# Reading a binding site on a mycobacterial SCP domain protein

A tryptophan sits on a helix of our target, an SCP domain-containing protein from Mycobacteriaceae, offering a broad aromatic face to a partner. Nearby lie a strand carrying another tryptophan and a loop of small residues. Our binder is a 78-residue miniprotein.

Target sequence: MTRKIFGSPPTCVAAAMLCVATLAVGSPAQASGDEGDAVLDLINATRAANGCGPLALNPQLTAAAARHALDVLHNGAEGHVGTDGSSISQRVRDAGYATNGSVGEVVFWGTGAARNPAAAVQWWMNSPGHRAIITDCGFTEAGFSAVSNGRKMSAAGDFGKR

Starting binder: SAGARAIREYLDRVLAERPEPITAAEAEELKRRMRDRLLELLREILGDPGRVEDEVDFYLQVIFNYLVEYFERARAAA

Predicted complex (target, then binder):
């Protein structure tokens, strides 16, 4: 039998999370499925904790991120190269994001307990390359997509500056 | 991909030889050893440091997801 609770005061919050077991009651039919805005919120909280300004939501970067997140989820894209051979810059350009500056991308996929926005952000912050992108205070805009098929969640974020 | 399958097959073999599920500390050590081996191998094969970093990160994600499911199964069996 696995213990559900590992500590003290946070487990009172976890008891509130047991009340969140009412999730089943209040859970929406989840028509949308994309949790990219939740990921962006966590990223901006993480950036604030690291001394950076917030990223503004950009629809073109969101479209580029969604393209790649879906490619990872459905086609098994590995890393930053799309199954169609596309690069980060090509996907961002294809989405209509015009920039003279650099772009960045973070990519994650998780199964089981890792199918959530917080797991993606935690993974990225423990990866030096992804951490460097997230905490680059020079980025001003981003778009995120986090999509699930019930067994896997894939998340991608594209970062830009203008 | 063939690399992801090879990693899963390796983990299946290594963990099947154990009479008890590995501990969290053992899992961290296994991840560190596999990271080091992946770095050595991919540096020899790829040459480009940027490609090495991206490939290692992908395979570490494969290992991460394998271990998440492994521990879920172990907890369910306890």
């Amino acid at each position: 039998m696995t213990r559900k609770i590992f500590g003290s005061p946070p487990t009172c919050v976890a008891a509130a999370m047991l009340c969140v077991a009412t999730l089943a009651v209040g859970s929406p039919a989840q028509a949308s499925g994309d949790e990219g805005d939740a990921v962006l919120d966590l990223i901006n909280a993480t950036r604030a904790a690291n001394g950076c300004g917030p990223l503004a939501l950009n629809p073109q970067l969101t479209a580029a991120a969604a393209r790649h997140a879906l490619d990872v989820l459905h086609n098994g894209a590995e890393g930053h190269v799309g199954t169609d051979g596309s690069s980060i810059s090509q996907r961002v350009r294809d989405a209509g994001y015009a920039t003279n500056g650099s772009v960045g991308e973070v990519v994650f996929w998780g199964t089981g307990a890792a199918r959530n926005p917080a797991a993606a952000v935690q993974w990225w912050m423990n990866s030096p390359g992804h951490r460097a992108i997230i905490t680059d205070c020079g980025f001003t805009e981003a778009g995120f997509s986090a999509v699930s098929n019930g067994r896997k969640m894939s998340a991608a974020g594209d970062f830009g500056k203008r | 991909s063939a690399g992801a399958r090879a990693i899963r097959e390796y983990l299946d073999r290594v963990l099947a030889e154990r009479p008890e599920p590995i501990t969290a500390a053992e899992a961290e050590e296994l991840k560190r050893r596999m990271r080091d081996r992946l770095l050595e191998l991919l540096r020899e094969i790829l040459g480009d440091p940027g490609r090495v970093e991206d490939e290692v990160d992908f395979y570490l994600q494969v290992i991460f997801n394998y271990l998440v499911e492994y521990f879920e199964r172990a907890r369910a069996a306890a």

All structures and binding outcomes here are computed predictions, and none is a measurement. Each candidate is made from the current lead, initially the starting binder, and compared with it. Changed residues always belong to the binder, and the residues they touch belong to the target.

## Candidate 1

Asp57, on the binder's third helix, hydrogen-bonds to the target's Ser127. How does Asp57 to Glu compare with the current lead?

Its predicted affinity is about the same, so the lead stays. The pose shifts, Glu57 keeps the bond, and binder Gln61 gains one to Trp109. Either acid seems able to reach the serine.

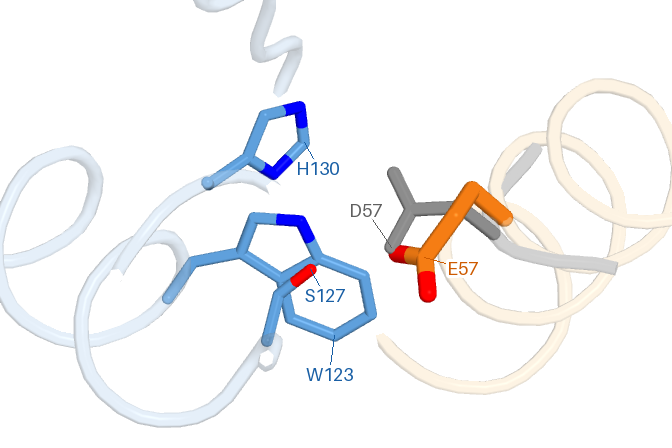
Asp57 to Glu near Trp123, Ser127 and His130, with the old side chain gray, the new one orange and target residues blue. These views use one predicted model apiece and draw its polar contacts as dashes; the text counts only contacts that most of the models share.

## Candidate 2

Phe64, on the same helix, packs against the target's Phe108, Ala114 and Trp123. Is Phe64 to Leu harmful or helpful?

Very harmful, the prediction says, and no reliable bound arrangement emerges. Leucine is hydrophobic too, but probably lacks the broad, flat surface needed among these rings.

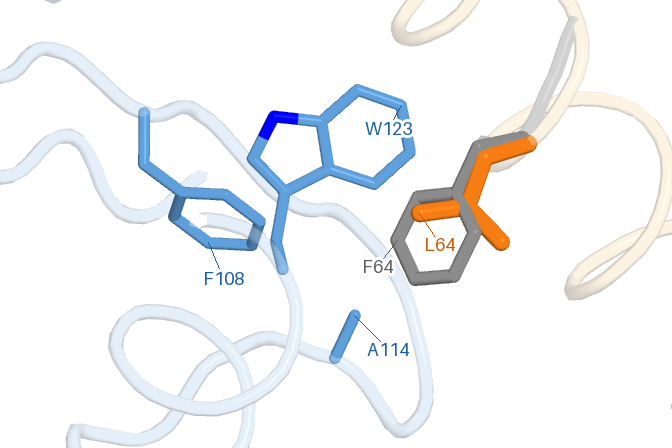
Phe64 to Leu beside target Phe108, Ala114 and Trp123.

## Candidate 3

Ser1, at the binder's tip, hydrogen-bonds to target Glu78, and Asp57 to Ser127. Asn65 lies against Trp109, Gly110 and Thr111, bonding to the backbone there and to the threonine side chain. What do Ser1 to Arg, Asp57 to Tyr and Asn65 to His do to affinity?

They lower predicted affinity sharply, leaving the binder's placement uncertain. Histidine may fail to reproduce the amide's bonding geometry, although any of the changes could be responsible.

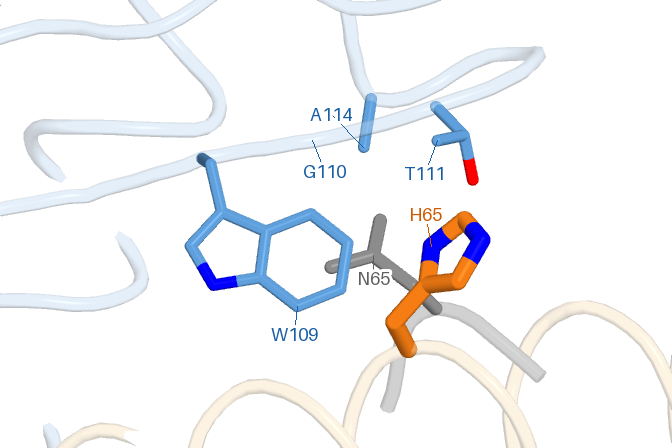
Asn65 to His beside target Trp109, Gly110, Thr111 and Ala114.

## Candidate 4

Leu60, on the third helix, rests on the target's Trp123. How does Leu60 to Met measure up?

It outperforms the lead in predicted binding and replaces it. Met60 touches the same tryptophan in a shifted pose. The contacts alone do not explain the gain, but a flexible, sulfur-containing chain may settle better against the ring.

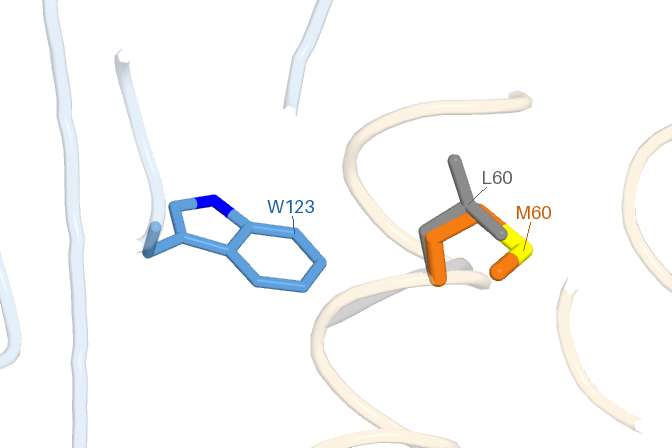
Leu60 to Met beside target Trp123.

## Candidate 5

Phe58, also on the third helix, leans against the target's Glu78. Does Phe58 to Tyr hurt or help?

Neither, by the prediction, and we keep the lead. In a shifted pose, tyrosine retains the packing and adds a hydrogen bond to Glu78. Such a bond may merely replace those both groups make with water.

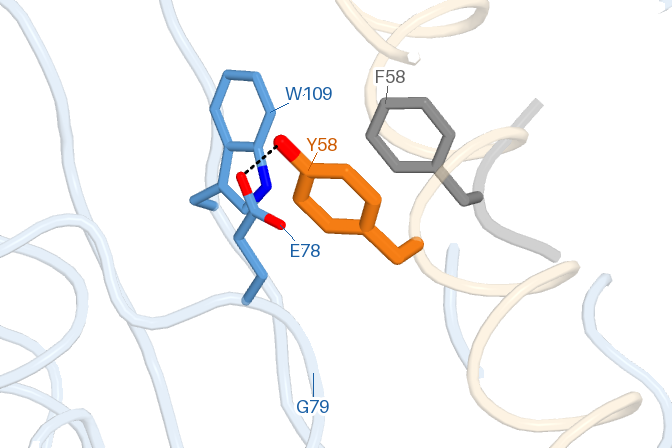
Phe58 to Tyr near target Glu78, Gly79 and Trp109.

## Candidate 6

Leu46, on the second helix, has no lasting target contact. Phe58 meets Glu78, while Glu72 touches Gly112 and bonds to the backbone of Ala113. What happens to affinity with Leu46 to Gln, Phe58 to Leu and Glu72 to Gln?

Predicted affinity falls steeply, with no dependable docking. Losing the ring could matter, as could putting a polar group where leucine may support the fold; we cannot separate the effects.

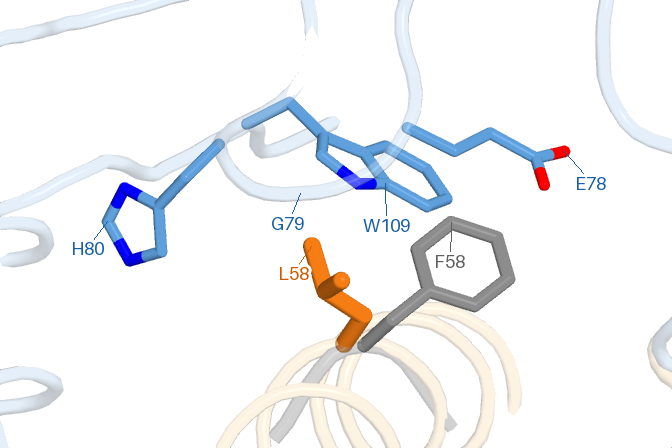
Phe58 to Leu near target Glu78, Gly79, His80 and Trp109.

## Candidate 7

Ile22 sits in a binder loop without a steady partner on the target. How does Ile22 to Met compare?

It closely matches the lead in predicted affinity and is not kept. Met22 finds no steady partner either, which probably explains the tie, although the pose shifts and binder Ser1 gains a backbone bond to Glu78.

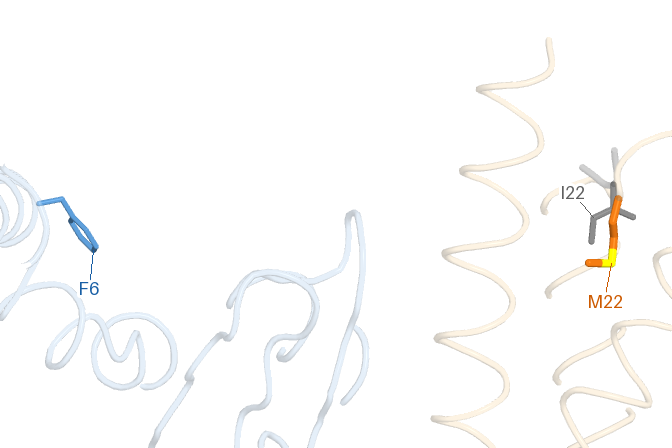
Ile22 to Met with target Phe6.

## Candidate 8

Ala6, on the first helix, makes no regular contact, Asp54 grazes target His80, and Phe64 meets Phe108, Ala114 and Trp123. Are Ala6 to Val, Asp54 to Glu and Phe64 to Leu harmful or helpful?

Strongly harmful in the model, which cannot place the binder convincingly. Leu64 did this by itself earlier, so it is the likely cause.

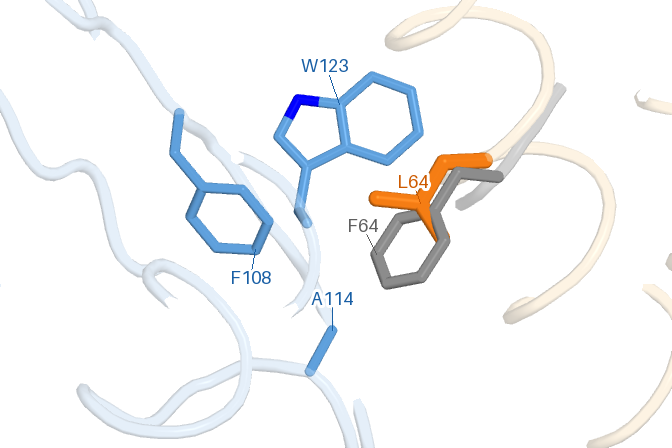
Phe64 to Leu with target Phe108, Ala114 and Trp123.

## Candidate 9

Glu28, on the second helix, has no stable target contact. Asp57 bonds to Ser127 and touches His130, and Phe58 packs against Glu78. What do Glu28 to Ala, Asp57 to Glu and Phe58 to Tyr do to affinity?

They raise predicted affinity, and all three enter the new lead. In a different pose, Glu57 still bonds to Ser127, Tyr58 reaches Trp109 as well as Glu78, and Ala28 remains without a partner. The changes at 57 and 58 were each neutral alone, so the gain may come from their combination or from Ala28 indirectly.

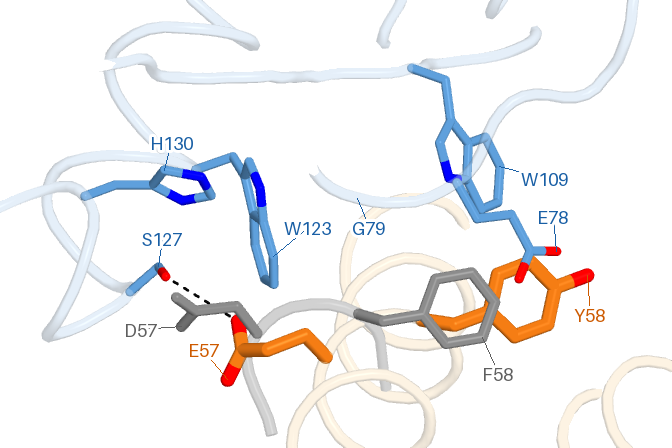
Asp57 to Glu and Phe58 to Tyr among target Glu78, Trp109, Trp123, Ser127 and His130.

## Candidate 10

Val14 on the first helix, Lys31 on the second and Ala78 at the binder's end all lack steady target contacts. How does a candidate with Val14 to Arg, Lys31 to Leu and Ala78 to Gln compare?

It falls far short in predicted binding. Leu31 reaches target Met17 as the pose shifts. Binder Tyr58 and Glu69 gain hydrogen bonds and Phe64 gains Ala114, but Phe64 loses Ala119 and Gln122, and Val68 loses Ala113. Perhaps the lost packing outweighs the additions, or Arg14 unsettles the fold.

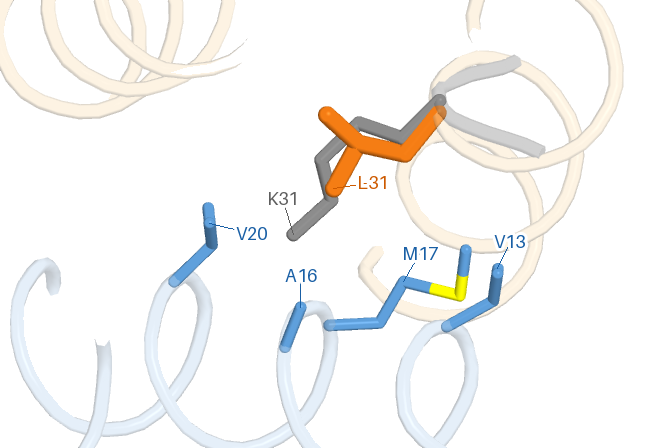
Lys31 to Leu near target Val13, Ala16, Met17 and Val20.

## Candidate 11

Glu26, on the second helix, has no consistent partner. On the third, Val68 packs against target Ala113 and Ala114, and Glu69 bonds to the Ala113 backbone. Do Glu26 to Ala, Val68 to Leu and Glu69 to Ile hurt or help?

They hurt predicted binding badly, and no trustworthy complex results. Isoleucine's side chain cannot hydrogen-bond, and leucine may crowd the loop, though neither is tested alone.

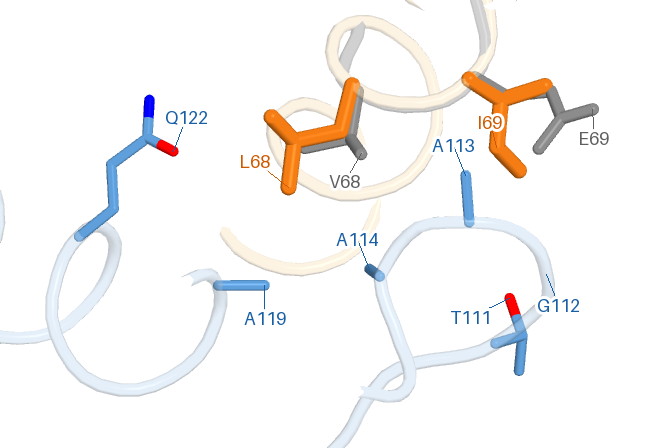
Val68 to Leu and Glu69 to Ile near target Thr111, Gly112, Ala113 and Ala114.

## Candidate 12

Glu72, late in the third helix, rests against the target's Ala113. What does Glu72 to Trp do to affinity?

It lowers predicted affinity. The binder adopts a different pose, with Trp72 still touching only Ala113. This small loop residue apparently offers too little surface to reward a large ring.

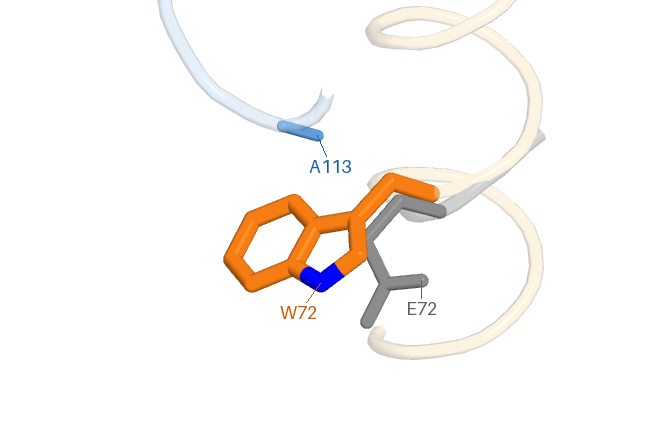
Glu72 to Trp beside target Ala113.

## Candidate 13

Glu29 and Arg33, on the second helix, make no sustained target contact, while Glu57 bonds to Ser127. How does the combination of Glu29 to Gln, Arg33 to Gln and Glu57 to Tyr compare?

Its predicted binding is far weaker, and its position is unresolved. Both candidates carrying Tyr57 fare this way, suggesting that a bulky ring replaces the acid poorly, though each has other changes.

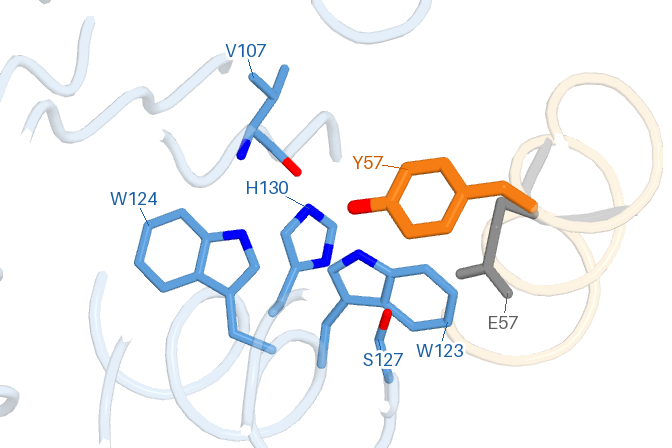
Glu57 to Tyr near target Trp123, Trp124, Ser127 and His130.

## Candidate 14

Lys31 on the second helix, and Glu55 and Phe71 on the third, have no steady target partners. Are Lys31 to Leu, Glu55 to Ala and Phe71 to Leu harmful or helpful?

Helpful, according to the prediction, and this becomes the current lead. The pose shifts: Leu31 meets Asn126, Leu71 packs against Val20 and Ala21, and binder Arg35 reaches Pro128, while Ala55 has no partner. The wider interface plausibly explains the gain. No single change earns the credit, and Leu31 also appeared in a much poorer candidate.

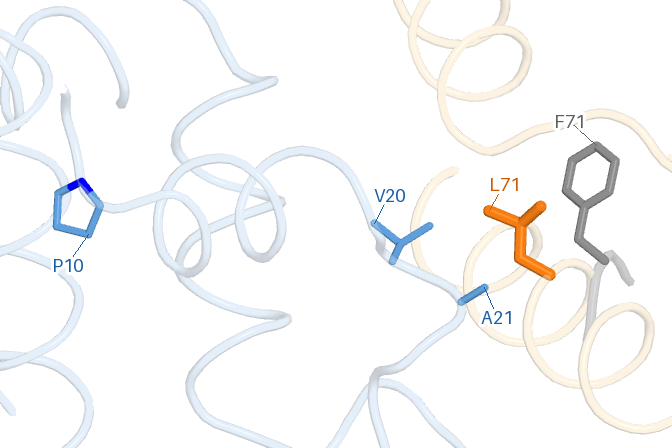
Phe71 to Leu near target Pro10, Val20 and Ala21.

## Candidate 15

Gln61, midway along the third helix, touches target Trp109 and Trp123 and bonds to the Trp109 backbone. What does Gln61 to Phe do to affinity?

It cuts predicted affinity drastically, and no credible binding mode remains. Aromatic neighbors do not guarantee room for another ring, and phenylalanine probably leaves the strand's backbone without its bonding partner.

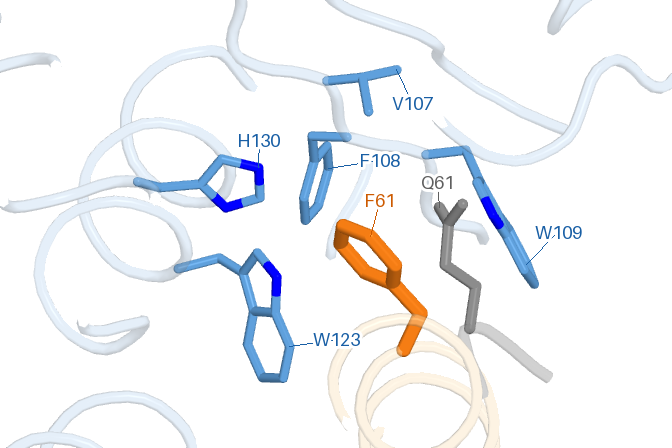
Gln61 to Phe among target Phe108, Trp109, Trp123 and His130.

## Candidate 16

A helical turn along, Asn65 packs against target Trp109 and Gly110, bonding to the Trp109 backbone and to both backbone and side chain of Thr111. How does Asn65 to Tyr compare?

It trails far behind in predicted affinity, without a reliable pose. Tyrosine's hydroxyl sits at the end of a large ring, probably too far out to replace the compact amide.

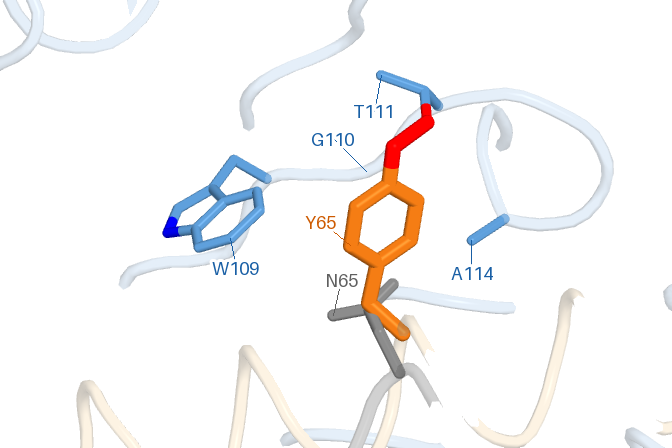
Asn65 to Tyr beside target Trp109, Gly110, Thr111 and Ala114.

## Candidate 17

Ala24, on the second helix, brushes target Leu18 and Val20. Gln61 contacts both tryptophans, and Glu69 bonds to the Ala113 backbone. Do Ala24 to Tyr, Gln61 to Phe and Glu69 to Asp hurt or help?

They hurt greatly in the model, leaving the docking uncertain. Phe61 alone was enough for that, so we learn little about its companions.

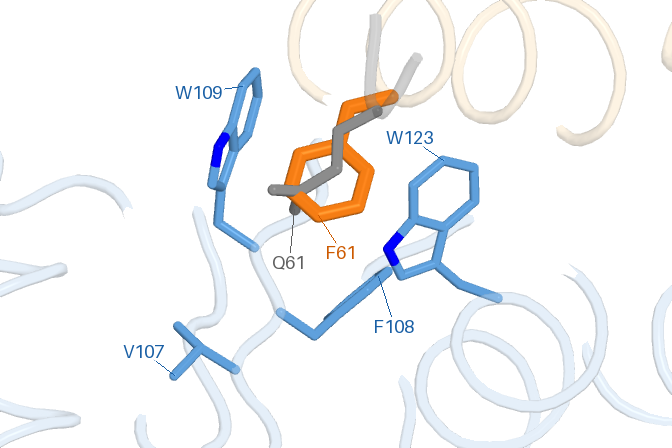
Gln61 to Phe near target Val107, Phe108, Trp109 and Trp123.

## Candidate 18

Arg35 lies against the target's Pro128 and Tyr58 against Trp109, while Arg75, on the third helix, has no lasting contact. What do Arg35 to Asp, Tyr58 to Glu and Arg75 to Tyr do to affinity?

They lower predicted affinity greatly, and the binder finds no convincing position. Glu58 gives up a ring and may bring negative charge near target Glu78, while Asp35 may be too short to reach the proline. Either could contribute.

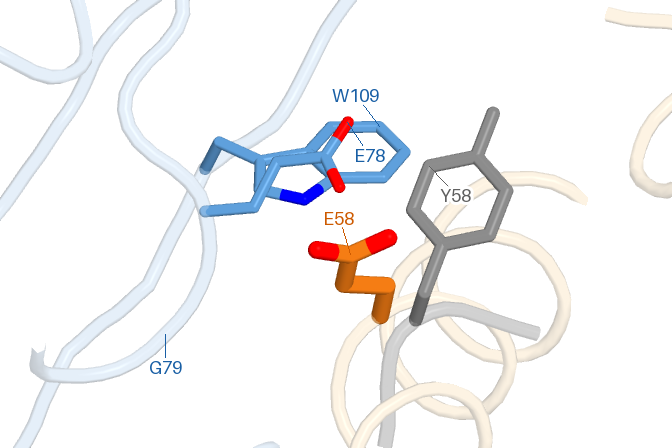
Tyr58 to Glu near target Glu78, Gly79 and Trp109.

## Candidate 19

Ala24 lightly touches target Leu18 and Val20. Phe64 packs against Phe108, Ala119, Gln122 and Trp123, and Asn65 bonds to Trp109 and Thr111. How does a candidate with Ala24 to Gly, Phe64 to Tyr and Asn65 to Asp compare?

It falls well below the lead in predicted binding, a large loss. In a shifted pose, Gly24 only grazes Leu18, and Tyr64 keeps Phe108 and Trp123 but trades its other packing for a bond to the Ala119 backbone. Asp65 holds Thr111 but loses the Trp109 backbone bond, plausibly because it lacks the amide's hydrogen donor. Binder Leu31 and Tyr58 also lose their packing, so the damage may have several sources.

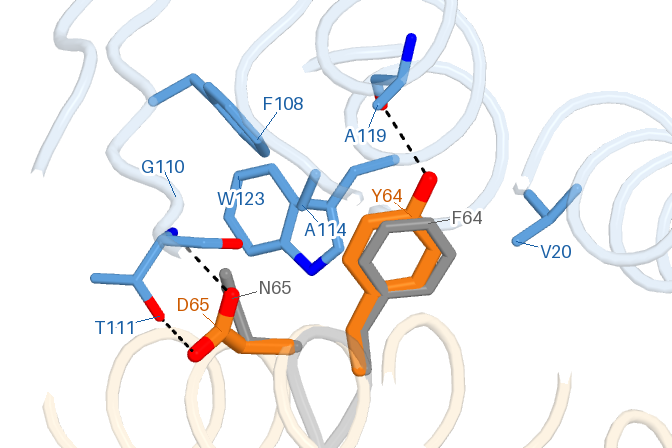
Phe64 to Tyr and Asn65 to Asp among target Phe108, Gly110, Thr111, Ala119 and Trp123.

## What this target asks of a binder

Candidate 14 is the best overall, with a confidently modelled interface and far better predicted binding than the start. It carries Glu28 to Ala, Lys31 to Leu, Glu55 to Ala, Asp57 to Glu, Phe58 to Tyr, Leu60 to Met and Phe71 to Leu.

Its sequence: SAGARAIREYLDRVLAERPEPITAAEAAELLRRMRDRLLELLREILGDPGRVEDAVEYYMQVIFNYLVEYLERARAAA

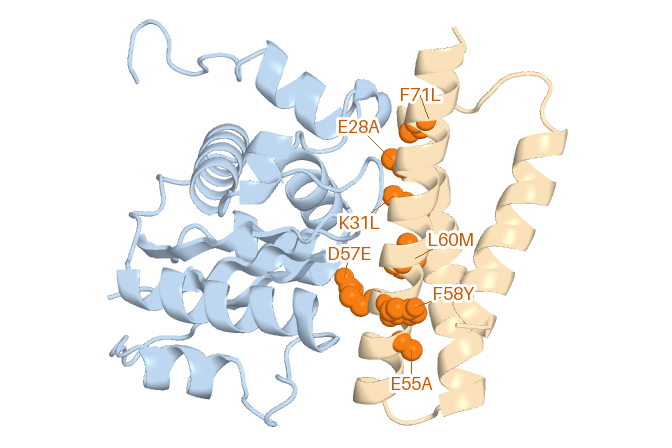
The final complex, with the target pale blue, the binder pale orange and side chains that differ from the start as orange spheres.

The predictions favor a binder whose third helix pairs hydrophobic packing with well-placed amides. Phe64 supplies a ring against target Phe108 and Trp123, and Met60 a flexible chain on Trp123. Gln61 and Asn65 hydrogen-bond to the target backbone at Trp109, with Asn65 also holding Thr111. An acid at 57 suits Ser127 and His130, while an aromatic at 58 joins Val62 against Trp109.

Around that center, the favored design places Val68, Glu69 and Glu72 along the Ala113 loop, Leu71 on Val20 and Ala21, and Leu31 and Arg35 on Asn126 and Pro128. Support for these is weaker, coming mostly from combined changes.

The predictions argue most clearly against shrinking Phe64 to leucine, putting bulky rings at 61 or 65, and placing tryptophan at 72. More tentatively, they disfavor tyrosine at 57 and losing the ring at 58.